Interviewer: The target is pectate lyase C: MKKIVSILFMFGLVMGFSQFQPSTVFAADKVVHETIIVPKNTTYDGKGQRFVAGKELGDGSQSENQDPVFRVEDGATLKNVVLGAPAADGVHTYGNVNIQNVKWEDVGEDALTVKKEGKVTIDGGSAQKASDKIFQINKASTFTVKNFTADNGGKFIRQLGGSTFHVDVIIDKCTITNMKEAIFRTDSKTSTVRMTNTRYSNVGQKWIGVQHIYENNNTQF

The starting minibinder is: MIEELFLEALELLAEFNIFISEEFLFEEDGKEAYYLKFINPEGRAYLVVYVYSKSKKEVVQVTIFLQDEDGDYYYVDLEELRERMRARR

Folding the sequences together gives this model.
């Protein structure tokens, strides 16, 4: 008998009925004290709620290794979330992940980090006020960002510095403004970028280290 | 302690909901993550995601999700779970 099943038997079950309706749900910020794990193959709908990191996510002996507010497992979707300040290390993804309509009001360490190989798709949302990177890619992946607005950062997308693994970056229907260095920076000779239907302004060198570039229907303004 | 909150969550859920299953999620850095699935009277799932520390021999993290009418999950903190279960009494 697993420990959890034994615990359930030990508590005893009490049957009861209630006619009360729950109180109105407040739109208050959710303070996150421990990383929220979005289980594999589930969809998490934040319903537009605003989340902020508690000190536990950016505090302790590993301050330069801040914890994420959300850890999104393989096959999962995170959607309709506002990440306010402080945002700690934002979102970590572990495999094939969908991120839909997530808004980073003030990017902490990174908005999102790809921690495991897979296909990561960002569809809708926005990010702003990044001191350096918005999207960090630490493993071989196909990384798609579409219908997204980014303003005020260093690099929109950064492949792990010094890495040689292959990344395919796809940017479509985005608005990218005020990036100090680049839209995509990599040290990999094989990584690619395809950017389409995207408006951009003040983005530094646009591409740094990218040797395979495909552009169509983009507008500088 | 977090394990006490986890046991409270299980007790609260067991009163009005049917336990369905436990699923392993991952093992990392001496910790194991699972979720427990319960079904409420309306047929919607609660997931109780917990992290067990092998070195501490206790649960060190718990997160509760409730399934909405579209089949998607959203976060329910422990105070909200208490309110929902009280409303059923």

Designer: Every structure and every effect on binding here is a computational prediction, not a measurement.

Interviewer: Is the mutant with L7F and L47A predicted to be the better binder?

Designer: No, worse. Binder Leu7 rests against target Ile7 and Phe11, and Leu47 grazes target Pro39 and Thr42. Neither replacement keeps a steady contact, so either could be responsible.

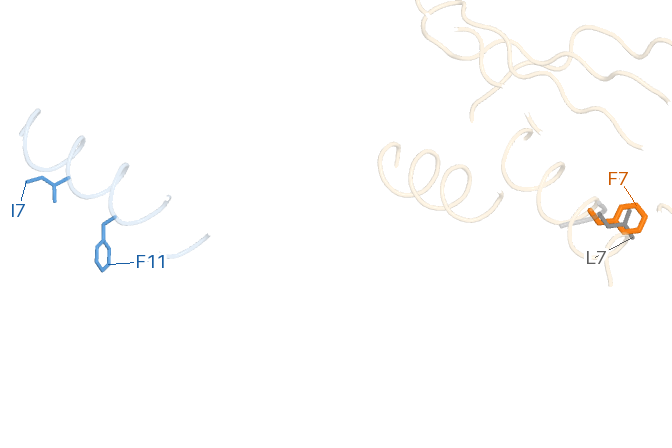
L7F beside target Ile7 and Phe11, with the old side chain gray, the new one orange and target residues blue. Each close-up shows one of several predicted models, with close polar atoms joined by dashes; the text goes by what most predictions agree on, which may be fewer bonds.

Interviewer: Do D68N and A87R enhance binding?

Designer: No, they reduce predicted binding. Neutral Asn68 escapes the like charge of target Asp45 but gives up a salt bridge to target Lys47, which may matter more. Arg87 finds no steady partner, and the binder shifts.

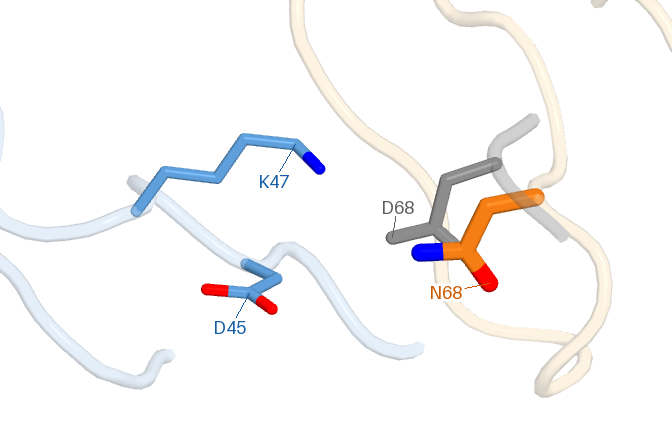
D68N beside target Asp45 and Lys47.

Interviewer: Could Q61E boost affinity?

Designer: No, predicted affinity falls sharply. Binder Gln61 lies against target Glu34 and hydrogen-bonds to the backbone of target Thr35. Glutamate loses that bond and brings a negative charge beside Glu34, which probably repels it.

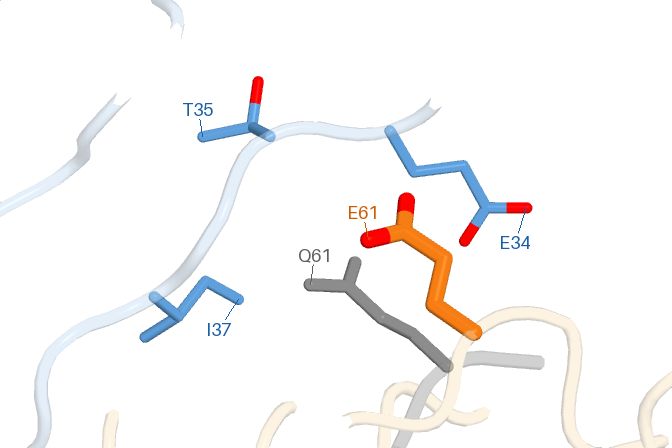
Q61E beside target Glu34, Thr35 and Ile37.

Interviewer: Do D72W and R89Y strengthen the binder's hold?

Designer: No, the modelled hold weakens. Trp72 lies against target Thr43 and Asp45 but loses aspartate's salt bridge to target Lys79. Tyr89 drops a backbone hydrogen bond with target Ser18, and the binder's first helix sheds contacts as the pose changes.

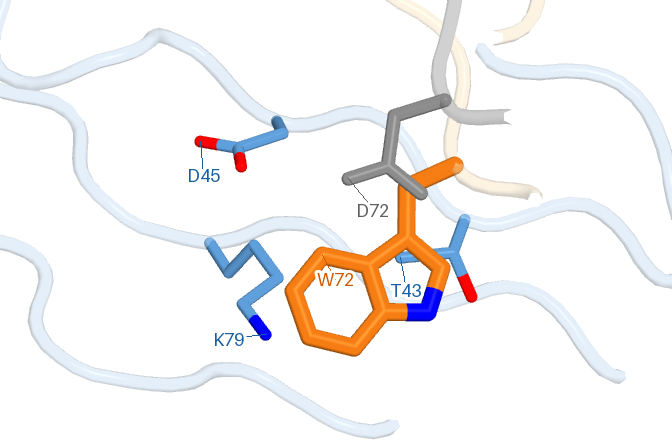
D72W beside target Thr43, Asp45 and Lys79.

Interviewer: Does D72S favor or disfavor binding?

Designer: Neither, in the prediction. Serine keeps the contact with target Thr43, losing both the attraction to target Lys79 and the repulsion from target Asp45. Those may cancel, and the starting design stays.

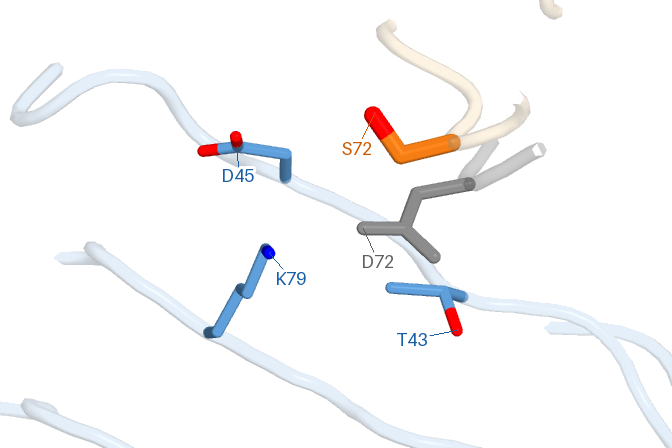
D72S beside target Thr43, Asp45 and Lys79.

Interviewer: Is the mutant with V62F and R88A stronger than the best design so far?

Designer: Yes, it is predicted stronger, and both mutations carry forward. Binder position 62 has no steady contact before or after, while Ala88 loses backbone hydrogen bonding with target Ser18. The binder shifts, and its first helix lets go of target Ile4, Ile7 and Leu8. These contacts don't explain the gain.

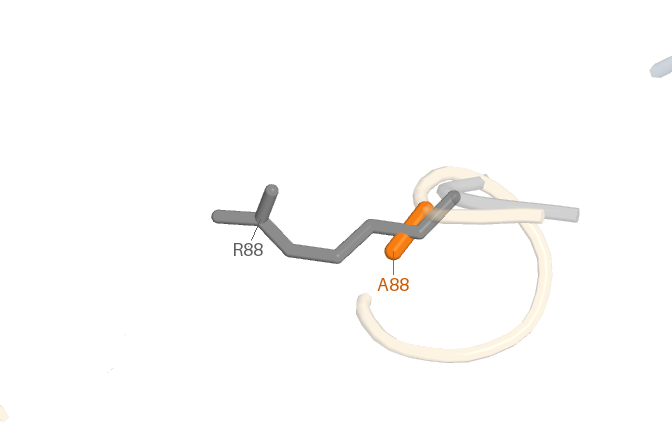
R88A, with the old binder laid onto the new pose and no target residue close enough to draw.

Interviewer: Do Y35L and Y73W make a better binder?

Designer: No, it is predicted to be far worse. Leu35 still meets target Pro39, and Trp73 keeps its contact with target Thr42 and its backbone pairing with Thr43 and Asp45. The pose moves and binder Tyr74 leaves target Lys47, but neither mutation can be singled out.

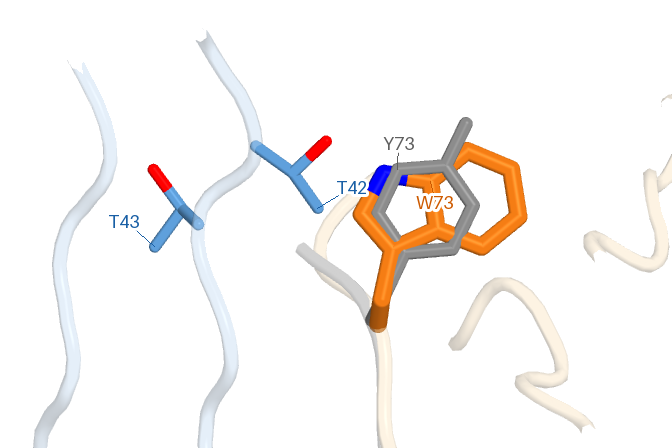
Y73W beside target Thr42 and Thr43.

Interviewer: Does combining F65L with D72S enhance binding?

Designer: Yes, predicted binding improves, and both are kept. The smaller Leu65 stays against target Pro39 and Tyr44 while releasing Ile36. Ser72 again keeps target Thr43 and sheds its charge interactions. Since D72S alone is level in the starting design, leucine may be what helps, though it never appears alone.

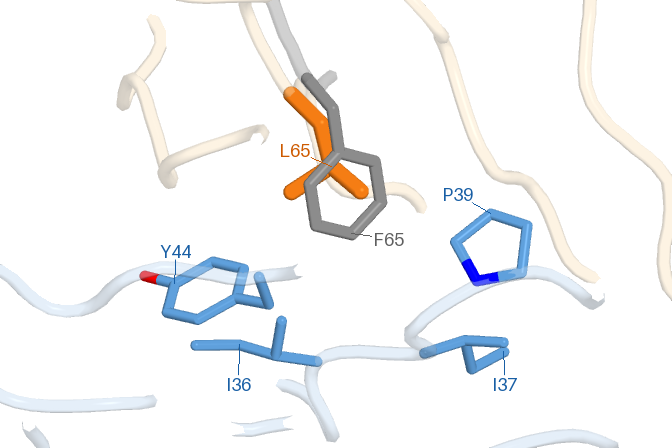
F65L beside target Ile36, Ile37, Pro39 and Tyr44.

Interviewer: Could I18V with F26Y boost affinity?

Designer: No, it is expected to stay level, so neither is kept. Binder position 18 makes no steady contact either way. Despite a shift in pose, Tyr26 meets target Ile37, Arg71 and Glu73 as phenylalanine does, plausibly because the ring is preserved.

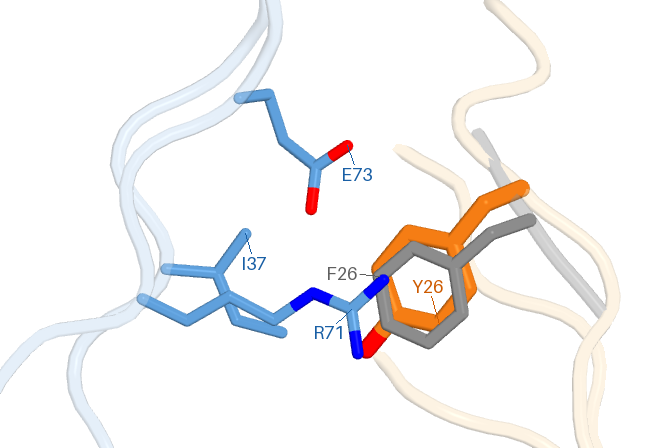
F26Y beside target Ile37, Arg71 and Glu73.

Interviewer: Do L10R and F24P tighten the hold?

Designer: No, the computed hold stays roughly where it is, and neither carries forward. Binder position 10 now has no steady contact with either side chain, and position 24 only brushes target Lys40 before and after.

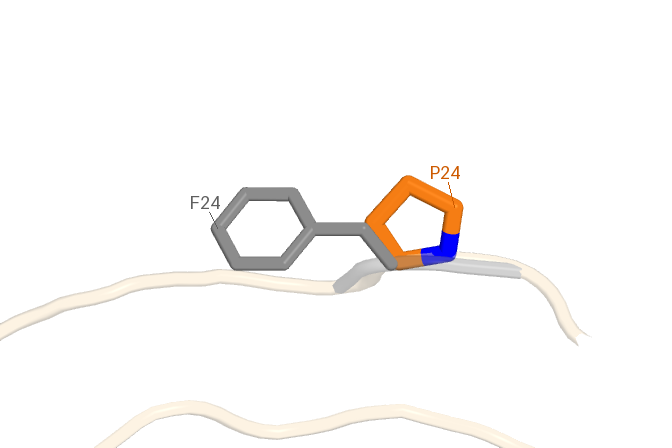
F24P, with no target residue close enough to draw.

Interviewer: Do I2Q and A88M favor or disfavor binding?

Designer: Predicted binding is about the same, so both are left behind. Gln2 turns a glancing contact with target Glu34 into a hydrogen bond, while Met88 has no steady partner. A new hydrogen bond may gain little when it replaces bonds to water.

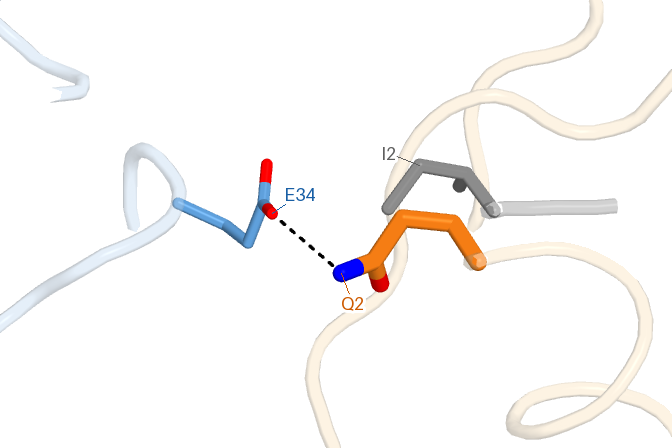
I2Q beside target Glu34.

Interviewer: Is the Y75M mutant stronger than the best design so far?

Designer: Yes, it is predicted stronger and takes over. Methionine keeps the contacts with target Lys30, Ile36 and Tyr44, although backbone hydrogen bonds disappear between this position and Tyr44, and between binder Phe62 and target Glu34. A flexible, nonpolar chain may fit this patch better than a rigid ring.

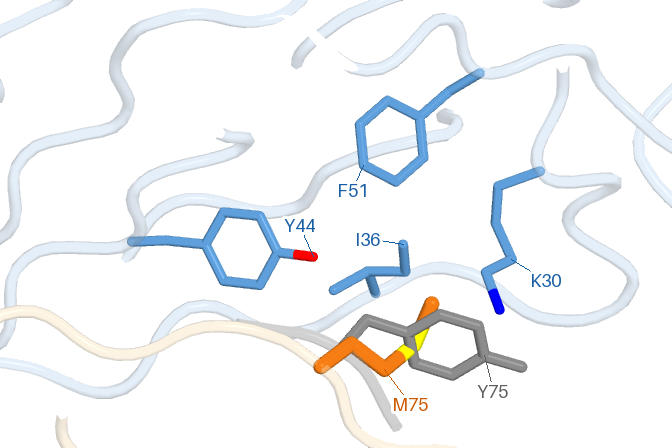
Y75M beside target Lys30, Ile36, Tyr44 and Phe51.

Interviewer: Is L47H predicted to bind better?

Designer: No, worse. Binder Leu47 only skims target Pro39 and Thr42, whereas histidine presses against Thr42 and hydrogen-bonds to it. The binder also moves, so the new bond may come at the expense of the overall fit.

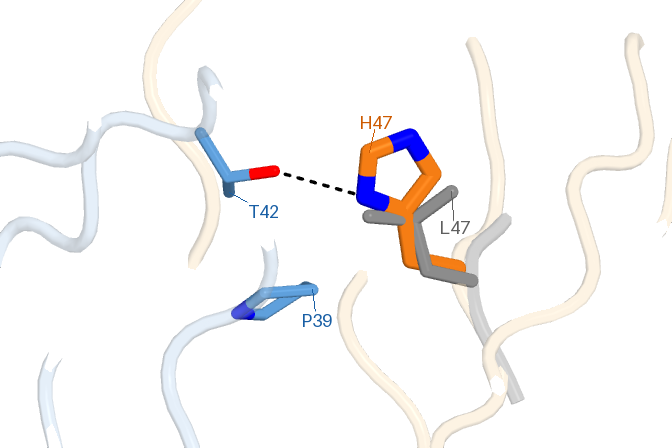
L47H beside target Pro39 and Thr42, with the old binder laid onto the new pose.

Interviewer: Do F26M and M75F enhance binding?

Designer: No, they greatly reduce predicted binding. Met26 keeps target Arg71 and Glu73 but loses Ile37. Phe75 keeps target Ile36 and Tyr44 and regains the backbone hydrogen bond, but loses Lys30. Either lost contact could contribute.

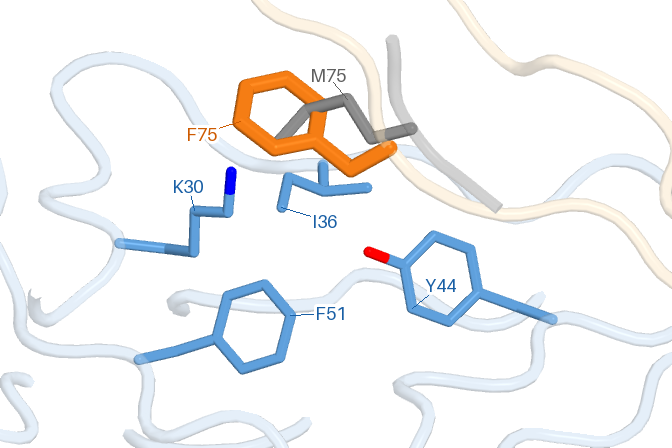
M75F beside target Lys30, Ile36, Tyr44 and Phe51.

Interviewer: Could F26Y with M75Y raise affinity?

Designer: No, computed affinity drops. Both positions keep their target partners and the backbone bond to target Tyr44 returns, with a change in pose. I suspect M75Y, since it reverses a favorable mutation and F26Y is tolerated alongside I18V.

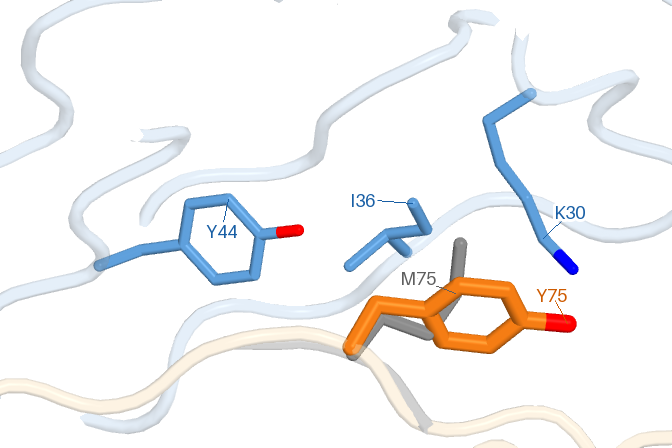
M75Y beside target Lys30, Ile36 and Tyr44, with the old binder laid onto the new pose.

Interviewer: Does F26L strengthen the hold?

Designer: No, the modelled hold gets much weaker. Leucine still reaches target Ile37, Arg71 and Glu73, but the binder shifts. Its Gln61 loses the bond to target Thr35 and its Leu65 leaves target Pro39, although its Lys31 gains a salt bridge to target Glu34. A broad, flat ring at position 26 may help seat the whole sheet.

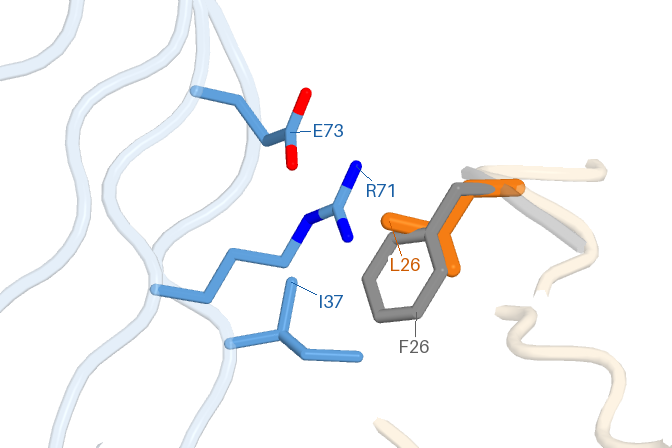
F26L beside target Ile37, Arg71 and Glu73, with the old binder laid onto the new pose.

Interviewer: Does A33R favor or disfavor binding?

Designer: It is predicted to disfavor it. Arginine leans on target Ile37, which alanine hardly reaches, but binder Leu25 loses target Pro39 and binder Gln61 loses its bond to target Thr35. The added bulk may disturb more useful contacts.

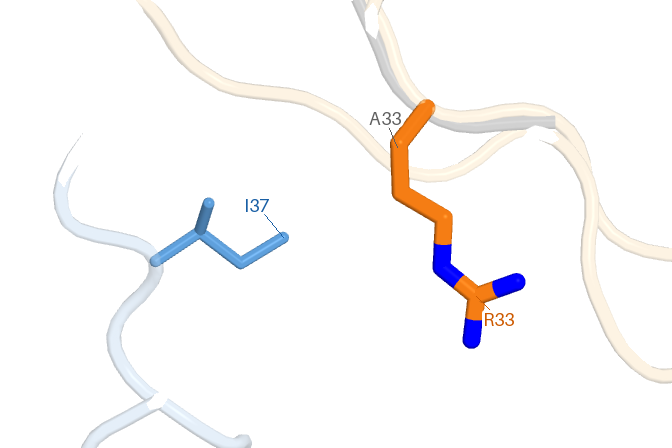
A33R beside target Ile37, with the old binder laid onto the new pose.

Interviewer: Which design is best overall?

Designer: The one carrying V62F, F65L, D72S, Y75M and R88A, which is predicted to bind far better than the start and has a confidently modelled interface: MIEELFLEALELLAEFNIFISEEFLFEEDGKEAYYLKFINPEGRAYLVVYVYSKSKKEVVQFTILLQDEDGSYYMVDLEELRERMRAAR

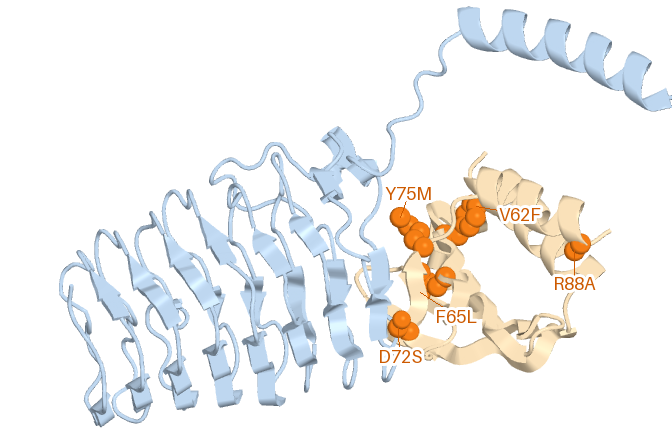
The final complex, with the target pale blue, the binder pale orange and side chains that differ from the start as orange spheres.

Interviewer: What does this target want from a binder?

Designer: The predictions favor an interface carried by the binder's strands, while its helix contacts appear dispensable. Binder Leu25, Tyr35, Val49 and Leu65 form a largely nonpolar surface around target Pro39, and binder Tyr73 pairs backbone to backbone with target Thr43 and Asp45. Salt bridges join binder Glu28 to target Arg71 and binder Asp68 to target Lys47.

The clearest predicted preferences are an aromatic ring at binder position 26, against target Ile37, Arg71 and Glu73; a neutral hydrogen-bonding glutamine at 61, reaching target Thr35; and a flexible methionine at 75, across target Lys30, Ile36 and Tyr44. Leucine at 65 with a small serine at 72 is favored as a pair, as is Phe62 with Ala88.

The predictions argue against a negative charge at binder position 61, losing the ring at 26, restoring one at 75, and placing arginine at 33 or histidine at 47. An added contact or hydrogen bond is worth having only if the rest of the interface stays seated.